# Reading a nanobody interface on ribonuclease VapC

The surface this nanobody covers on the bacterial ribonuclease VapC is made of helices and the loops beside them. Leucines and isoleucines give it a hydrophobic patch, while aspartates, glutamates and arginines supply charge.

The VapC target sequence: MILLDTNVLSALMRDTPDPAVVEWLDNQPAESIWTTSVTVFEIRIGIELLTPSRRRKRLDEIFSQLLDEDLDGRVQSFDLTAALAAGTIAATQQRIGRAVEIRDVQIAGIAASRHATLATRNTRHFDESGVDLVNPWD

The starting nanobody sequence: QLQLVESGGGLVQAGGSMRLSCAASGSIENKVMGWHRQAPGKQRELVAAIFNEYTYYDDSVKGRFTISRDNTKNTVYLQMNSLKVEDTAVYYCARLKIITFGPLYWGQGTQVTVSS

The two are predicted to dock like this:
């Protein structure tokens, strides 16, 4: 199981999907590719904050297509098990003096609770989380 | 799902030109559309794709084929110039995935036959 975080999924929503991300995804089993409900929430906020425009409509349509057709609804929820894992990660990071970003620890909690690999451009955001990481741009 | 109906195929002499059309049953705006082809005894292969202003072409057709779209008519086109015998195939209009340009579904196809 591979979870795409917000920066990876957003790279696929550009007018031309990012070639590095597309090439990396071509080498993965399609059924292993998921995202999280936290990423869905973050992208939905971003779209809702745009003023009505062709760009906003385009992003909304592409996002729906990615979720329904590309991912076939494969979204992992921030459930009880993920919340417990996220709480442990957040507390550990706070004890070592790291700034805690709530959405990052929620995504890490989902990944940890599913024993999943997290695909992200910003691997440093997840240092010390104990989550397996991959950067599709590397 | 969109229904996709191809037209414009037929017999053409090598070096000739042909334009394929694909009528969709609904909006193609912000969708990845493309053309696959299947030669006798071969697997289907992606020939060309279009997504908004982005176009992709297989190396075997670059400079000879042009994909285009008319969103107001919900139609995708494939202009094929300098046709070769090896371009002989059934050509399928397809709806493609964003991630891989993998096929989601396609039409019934139209036969293109290039004679020497």
């Amino acid at each position: 199981m591979i979870l795409l975080d917000t920066n990876v999924l957003s790279a696929l929503m550009r007018d031309t999907p990012d070639p590095a991300v597309v090439e990396w995804l071509d080498n993965q089993p399609a059924e292993s590719i998921w995202t999280t409900s936290v990423t869905v929430f973050e992208i939905r906020i971003g779209i809702e904050l745009l003023t009505p425009s062709r760009r906003r409509k385009r992003l909304d349509e592409i996002f729906s297509q990615l979720l329904d057709e590309d991912l076939d609804g494969r979204v992992q929820s921030f459930d009880l098990t993920a919340a417990l894992a996220a709480g442990t990660i957040a507390a550990t990071q706070q004890r070592i003096g790291r700034a805690v970003e709530i959405r990052d620890v929620q995504i890490a909690g989902i990944a940890a609770s599913r024993h999943a690999t997290l695909a992200t451009r910003n691997t440093r955001h997840f240092d010390e989380s104990g989550v397996d990481l991959v950067n599709p741009w590397d | 799902q969109l229904q996709l109906v191809e037209s414009g195929g037929g017999l053409v002499q090598a070096g000739g030109s042909m334009r394929l059309s694909c009528a969709a049953s609904g909006s193609i705006e912000n969708k990845v559309m493309g053309w696959h082809r299947q030669a006798p005894g071969k697997q289907r292969e992606l020939v060309a794709a279009i997504f908004n202003e982005y176009t992709y072409y297989d190396d075997s057709v670059k400079g000879r084929f042009t994909i285009s779209r008319d969103n107001t008519k919900n139609t995708v086109y494939l202009q094929m110039n300098s046709l070769k015998v090896e371009d002989t195939a059934v050509y399928y209009c397809a709806r493609l995935k964003i991630i891989t340009f993998g096929p989601l579904y396609w039409g019934q196809g139209t036969q293109v036959t290039v004679s020497s």

All structures and binding changes described here are computed predictions rather than measurements. Residues are numbered sequentially along each chain, without an antibody numbering scheme. Every change is made in the nanobody, and each variant is built from and compared with the current lead, initially the starting design.

## The binding loops across the VapC surface

Problem: In CDR3, Arg95 hydrogen-bonds to target Gln65 and forms a salt bridge with Glu69. The binder's Ile98 rests against target Leu66 and makes a backbone hydrogen bond to Asp70. Is Arg95→Ala/Ile98→Val predicted to strengthen or weaken binding?

Solution: Predicted to weaken it greatly, leaving no reliable bound arrangement. Alanine cannot form the salt bridge and valine offers less hydrophobic surface, so either change could contribute.

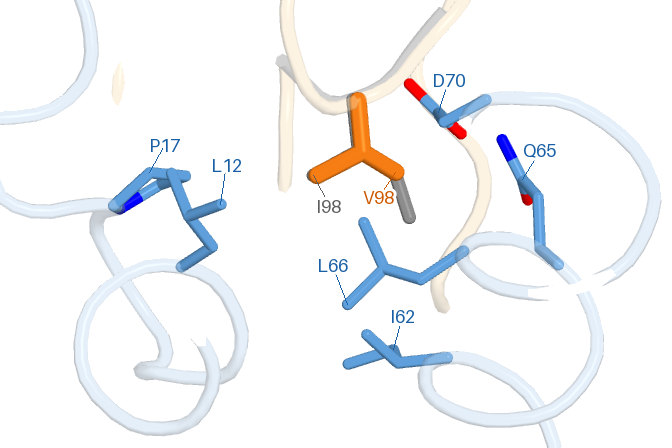
Ile98→Val, with the old side chain gray, the new one orange, and target residues including Leu66 and Asp70 blue. Each close-up shows one of several predicted models, with close polar atoms joined by dashes; only those that persist from model to model count as bonds in the text.

Problem: Glu29 in CDR1 only grazes target Glu61, while Phe51 in CDR2 lies against target Pro17 and Ile62. What is the predicted effect of Glu29→Leu/Phe51→Val on binding?

Solution: Strongly negative, and the nanobody's placement becomes uncertain. Valine may be too short to fill the space of the aromatic ring, though its effect cannot be separated from the loss of the glutamate.

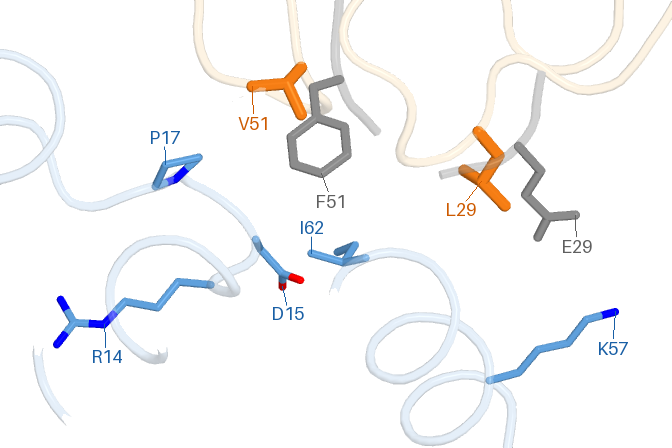
Glu29→Leu/Phe51→Val, shown with target Pro17, Lys57 and Ile62.

Problem: Thr100 in CDR3 makes only faint contact with target Asp26. Is the Thr100→Arg variant predicted to be the better binder?

Solution: Yes, predicted better, and it becomes the current lead. Arg100 lies against target Asp26 and hydrogen-bonds to the backbone of Asp26 and Gln28. Elsewhere, binder Lys97 gains contact with target Asp70, while binder Ile99 loses touch with target Leu66. Arginine's long side chain probably helps by reaching backbone oxygens exposed where a helix ends.

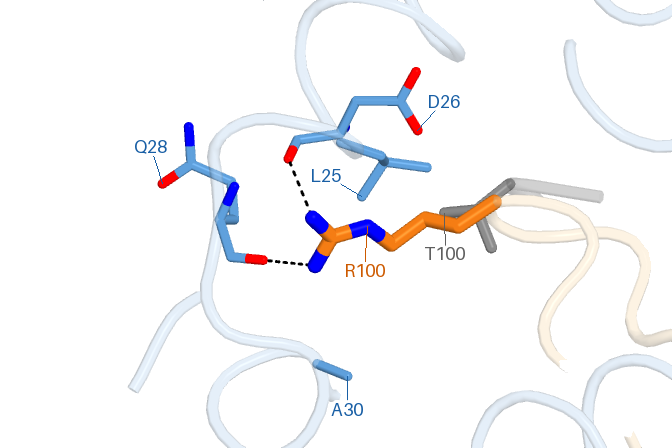
Thr100→Arg beside target Leu25, Asp26, Gln28 and Ala30.

Problem: In the current lead, Ile98 in CDR3 nestles against target Gln65, Leu66 and Asp70, keeping its backbone hydrogen bond to Asp70. Is Ile98→Trp expected to strengthen or weaken binding?

Solution: Expected to weaken it sharply, with no dependable model of the complex. The rigid indole is probably too bulky for a spot where the loop runs so close to the target helix.

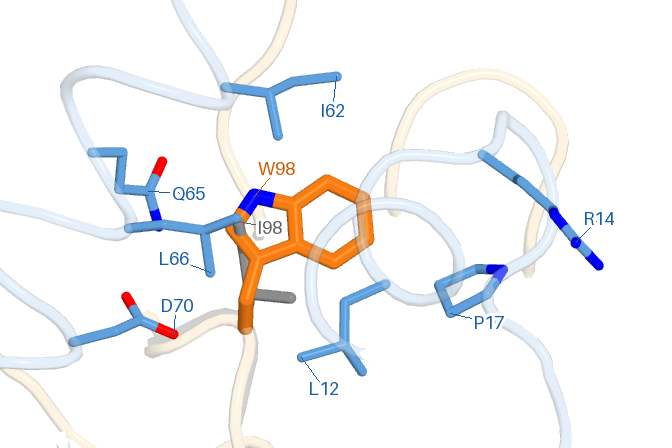
Ile98→Trp among target residues including Gln65, Leu66 and Asp70.

Problem: Asn52 in CDR2 sits just within reach of target Asp15, Arg58 and Ile62. What does Asn52→Leu do to predicted binding?

Solution: Little, so the current lead stays. Leu52 settles against target Asp15 and Arg58. Binder Arg100 adds a hydrogen bond to the backbone of target Leu25, while binder Ile98 loses its packing against target Asp70. A hydrophobic side chain may gain little from charged neighbors.

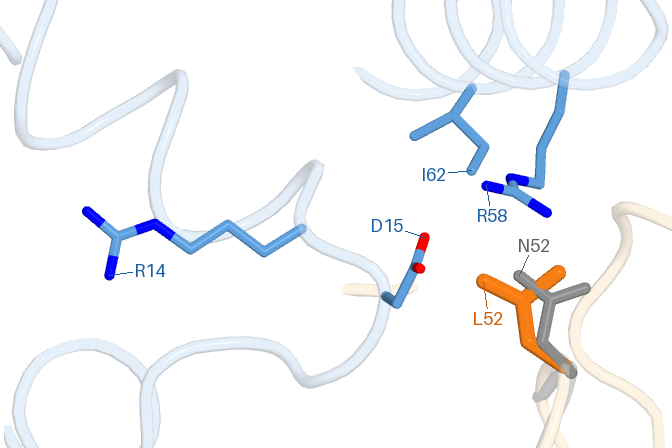
Asn52→Leu near target Arg14, Asp15, Arg58 and Ile62.

## CDR3 against the helices

Problem: The binder's Arg100 touches target Asp26 and hydrogen-bonds to the backbone there and at Gln28. Is Arg100→Ile predicted to make a better binder?

Solution: No, predicted far worse. Ile100 contacts target Leu25 and Asp26, and binder Ile99 regains target Leu66, but the arginine's hydrogen bonds are gone. Nonpolar contact appears to be a poor substitute at this polar site.

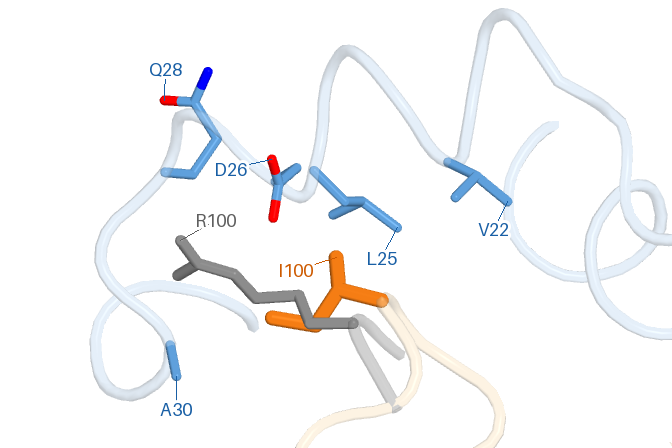
Arg100→Ile with target Leu25, Asp26 and Gln28.

Problem: Arg100→Asp reverses the charge of the same side chain, which meets target Asp26 and Gln28. Is it predicted to strengthen or weaken binding?

Solution: Predicted to weaken it. Asp100 still touches target Asp26, bringing negative charges together, and it cannot donate hydrogen bonds to the target backbone. Both effects probably contribute.

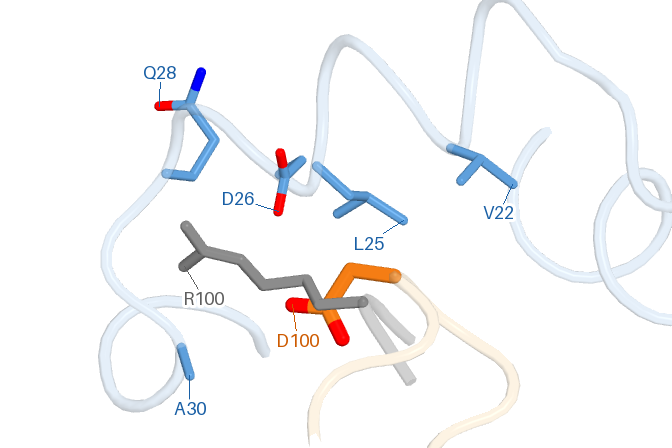
Arg100→Asp with target Asp26, Gln28 and Ala30.

Problem: Lys97 in CDR3 leans on target Asp70. What is the computed effect of Lys97→Gly on binding?

Solution: Negative. Gly97 hardly reaches target Asp70, and binder Ile98 loses its packing there too. Glycine removes a positive charge beside an acidic surface and may also loosen the loop.

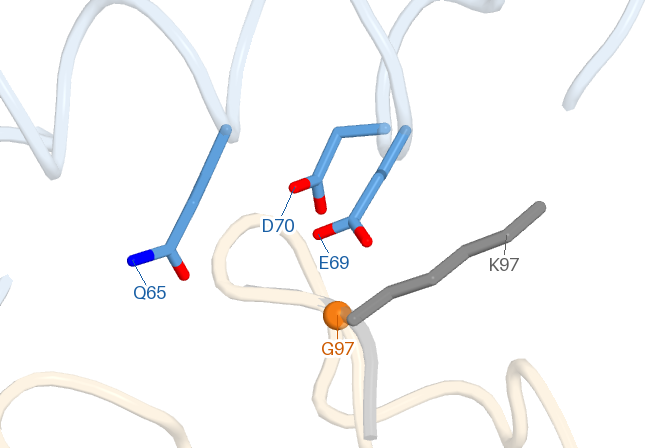
Lys97→Gly beside target Gln65, Glu69 and Asp70.

Problem: Leu96 in CDR3 merely brushes target Gln65. Is the Leu96→Tyr variant predicted to bind better?

Solution: No, predicted much worse, with no trustworthy placement on VapC. Leucine's slight target contact does not explain this. Perhaps it supports the shape of CDR3 in a way tyrosine cannot.

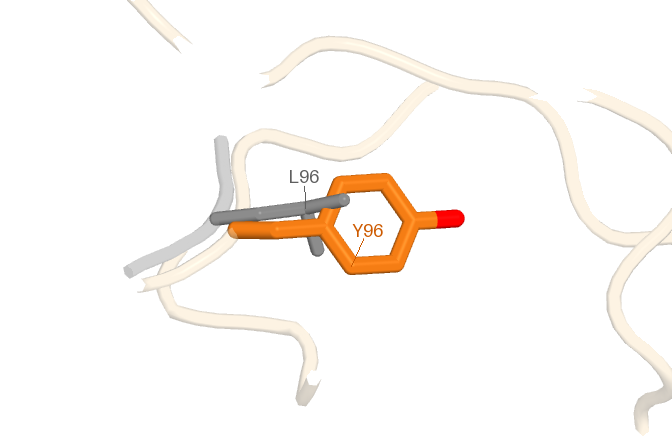
Leu96→Tyr, with no target residue close enough to be drawn.

Problem: Ile99 in CDR3 sits against target Leu12, Leu25 and Asp70, with a backbone hydrogen bond to Asp70. Is Ile99→Phe predicted to strengthen or weaken binding?

Solution: Neither; predicted binding stays about the same, and isoleucine is kept. Phe99 preserves those interactions and also reaches target Ile33, Leu66 and Leu71, while binder Tyr54 picks up target Pro17. The hydrophobic pocket seems to have room for a ring, but the broader contact brings no clear advantage.

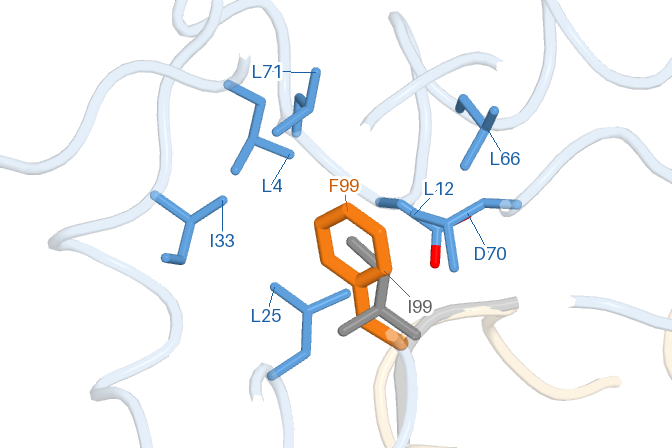
Ile99→Phe among target residues including Leu12, Leu25, Ile33, Leu66 and Leu71.

## CDR2, CDR3 and the target's polar groups

Problem: Phe51 in CDR2 contacts target Pro17 and Ile62, while Arg100 in CDR3 engages the target backbone at Asp26 and Gln28. What is the predicted effect of Phe51→Arg/Arg100→Thr?

Solution: Negative. Arg51 keeps target Pro17 and hydrogen-bonds to the backbone of Leu12 and Arg14, but loses Ile62. Binder Thr100 hydrogen-bonds to target Asp70, and binder Ile99 trades target Leu25 for Leu66. Giving up Arg100 could account for the decline, so the effect of Arg51 itself is unresolved.

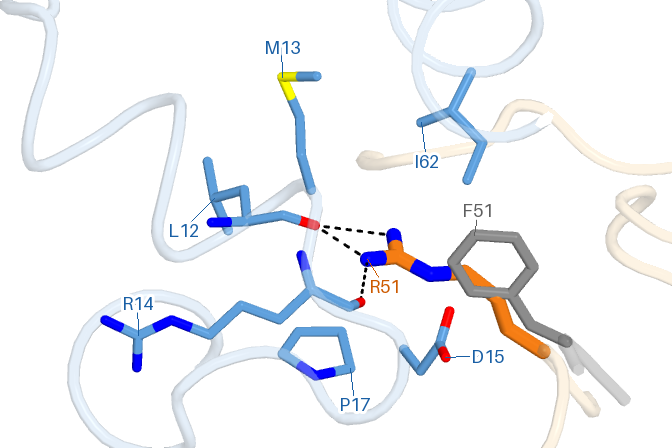
Phe51→Arg near target Leu12, Arg14, Pro17 and Ile62.

Problem: Leu96→Thr puts a small polar residue at the CDR3 position that skims target Gln65. Is this variant predicted to be the better binder?

Solution: No, predicted worse. The backbone of Thr96 hydrogen-bonds to target Gln65, but binder Ile98 loses its packing against target Asp70. With both a larger and a smaller replacement faring poorly, leucine's size and hydrophobicity may help organize the loop.

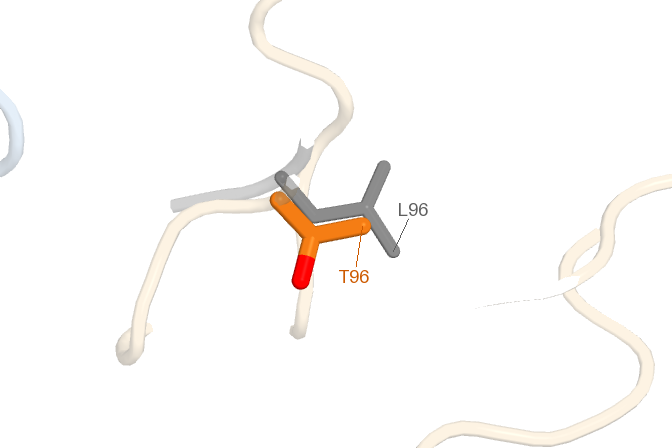
Leu96→Thr, with no target residue near enough to appear.

## The CDR3 tip and target Asp26

Problem: Arg100→Tyr places an aromatic ring where the binder's arginine hydrogen-bonds to the backbone of target Asp26 and Gln28. Is binding expected to strengthen or weaken?

Solution: Expected to weaken. Tyr100 stays against target Asp26 but does not reproduce the hydrogen bonds. Its uncharged hydroxyl apparently cannot stand in for arginine's guanidinium group.

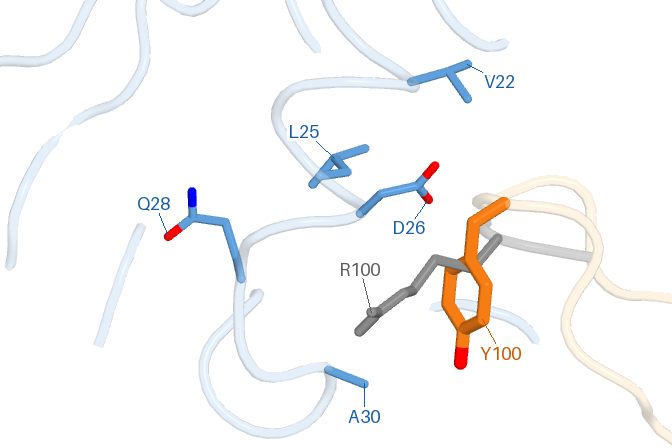
Arg100→Tyr beside target Leu25, Asp26 and Gln28.

Problem: Phe101 in CDR3 has no consistent contact with VapC. What is the predicted effect of Phe101→Arg on binding?

Solution: Positive, and this variant becomes the current lead. Arg101 forms a salt bridge with target Asp26. Binder Ile99 also regains target Leu66, and binder Arg100 gains contact with target Leu25 and Ala30. The new charge pair probably anchors the loop tip and helps its neighbors settle.

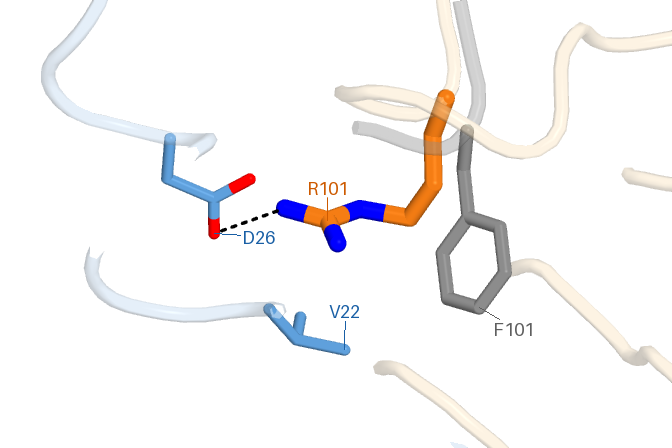
Phe101→Arg with target Val22 and Asp26.

Problem: The binder's Arg101 now pairs with target Asp26. Is the Arg101→Trp variant predicted to bind better?

Solution: No, predicted worse. Like phenylalanine, Trp101 finds no lasting partner on VapC. Binder Arg100 swaps its packing against target Leu25 for a hydrogen bond to that residue's backbone. The lost salt bridge is the likely cost, suggesting that charge matters more here than bulk.

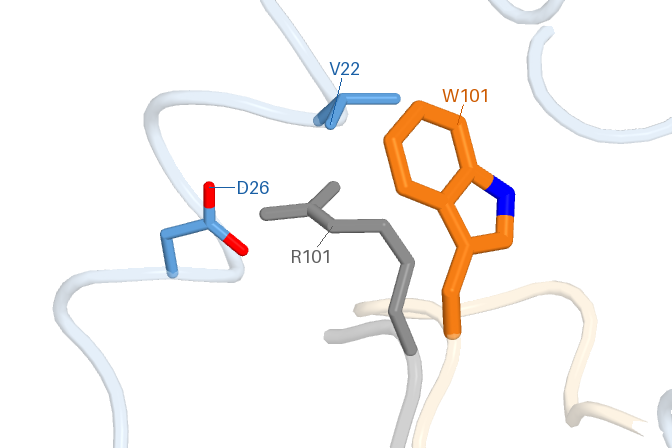
Arg101→Trp with target Val22 and Asp26.

## CDR2 and the target loop around Pro17

Problem: In CDR2, Asn52 lightly touches target Asp15, Arg58 and Ile62, while the binder's Tyr54 rests on target Pro17. Is Asn52→Leu/Tyr54→Ala predicted to strengthen or weaken binding?

Solution: Predicted to strengthen it, and both changes are kept. Leu52 fits against target Asp15 and Ile62, while binder Ala54 scarcely meets target Pro17. Between them, binder Glu53 gains a backbone-to-backbone hydrogen bond with target Asp15 and a hydrogen bond to Thr16. Removing the ring may let the loops draw closer. Asn52→Leu alone is neutral in an earlier lead, which points to the alanine or the combination, but Tyr54→Ala is never tested alone.

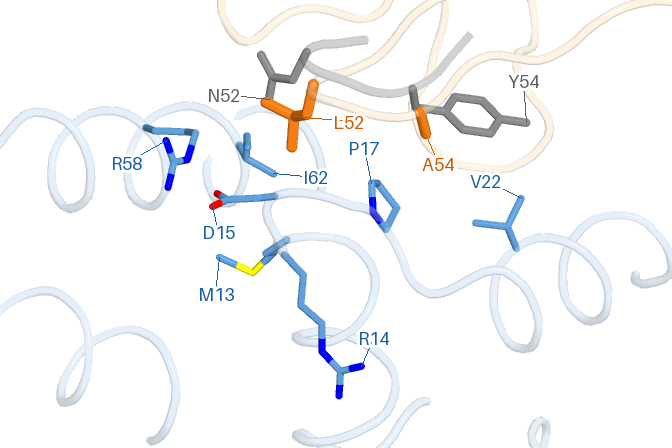
Asn52→Leu/Tyr54→Ala near target Asp15, Pro17, Arg58 and Ile62.

## The whole interface

The best design overall carries Asn52→Leu/Tyr54→Ala/Thr100→Arg/Phe101→Arg. It is predicted to bind far better than the starting design, and its interface is modelled with confidence.

Its sequence: QLQLVESGGGLVQAGGSMRLSCAASGSIENKVMGWHRQAPGKQRELVAAIFLEATYYDDSVKGRFTISRDNTKNTVYLQMNSLKVEDTAVYYCARLKIIRRGPLYWGQGTQVTVSS

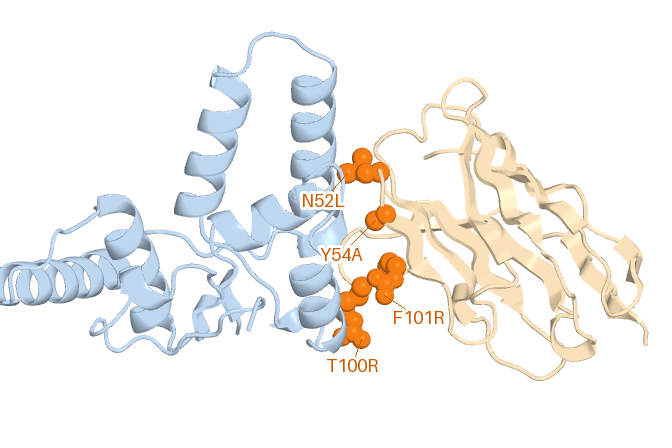
The final complex, with VapC pale blue, the nanobody pale orange, and side chains that differ from the start as orange spheres.

The predictions favor a CDR3 with a hydrophobic center flanked by positive charge. Binder Ile98 and Ile99 cover the patch around target Leu25 and Leu66 while their backbones hydrogen-bond to Asp70, and position 99 also accepts phenylalanine. On one side, arginines at 100 and 101 engage target Asp26 and the nearby backbone. On the other, binder Lys97 meets target Asp70, and binder Arg95, never changed alone, pairs with target Glu69. Leucine is preferred at binder position 96 despite its minimal contact.

In CDR2, the favored design keeps Phe51 against target Pro17 and Ile62, and combines leucine at 52 with a small residue at 54, with binder Glu53 hydrogen-bonding to the target loop. CDR1 adds polar contacts whose individual worth is untested: Glu29 pairs with target Arg54, and binder Asn30 hydrogen-bonds to target Glu61 and Gln65.

On the binder, the predictions argue against bulky rings at 96 and 98, threonine at 96, glycine at 97, and trading the arginines that face target Asp26 for the hydrophobic, aromatic or acidic side chains tried here.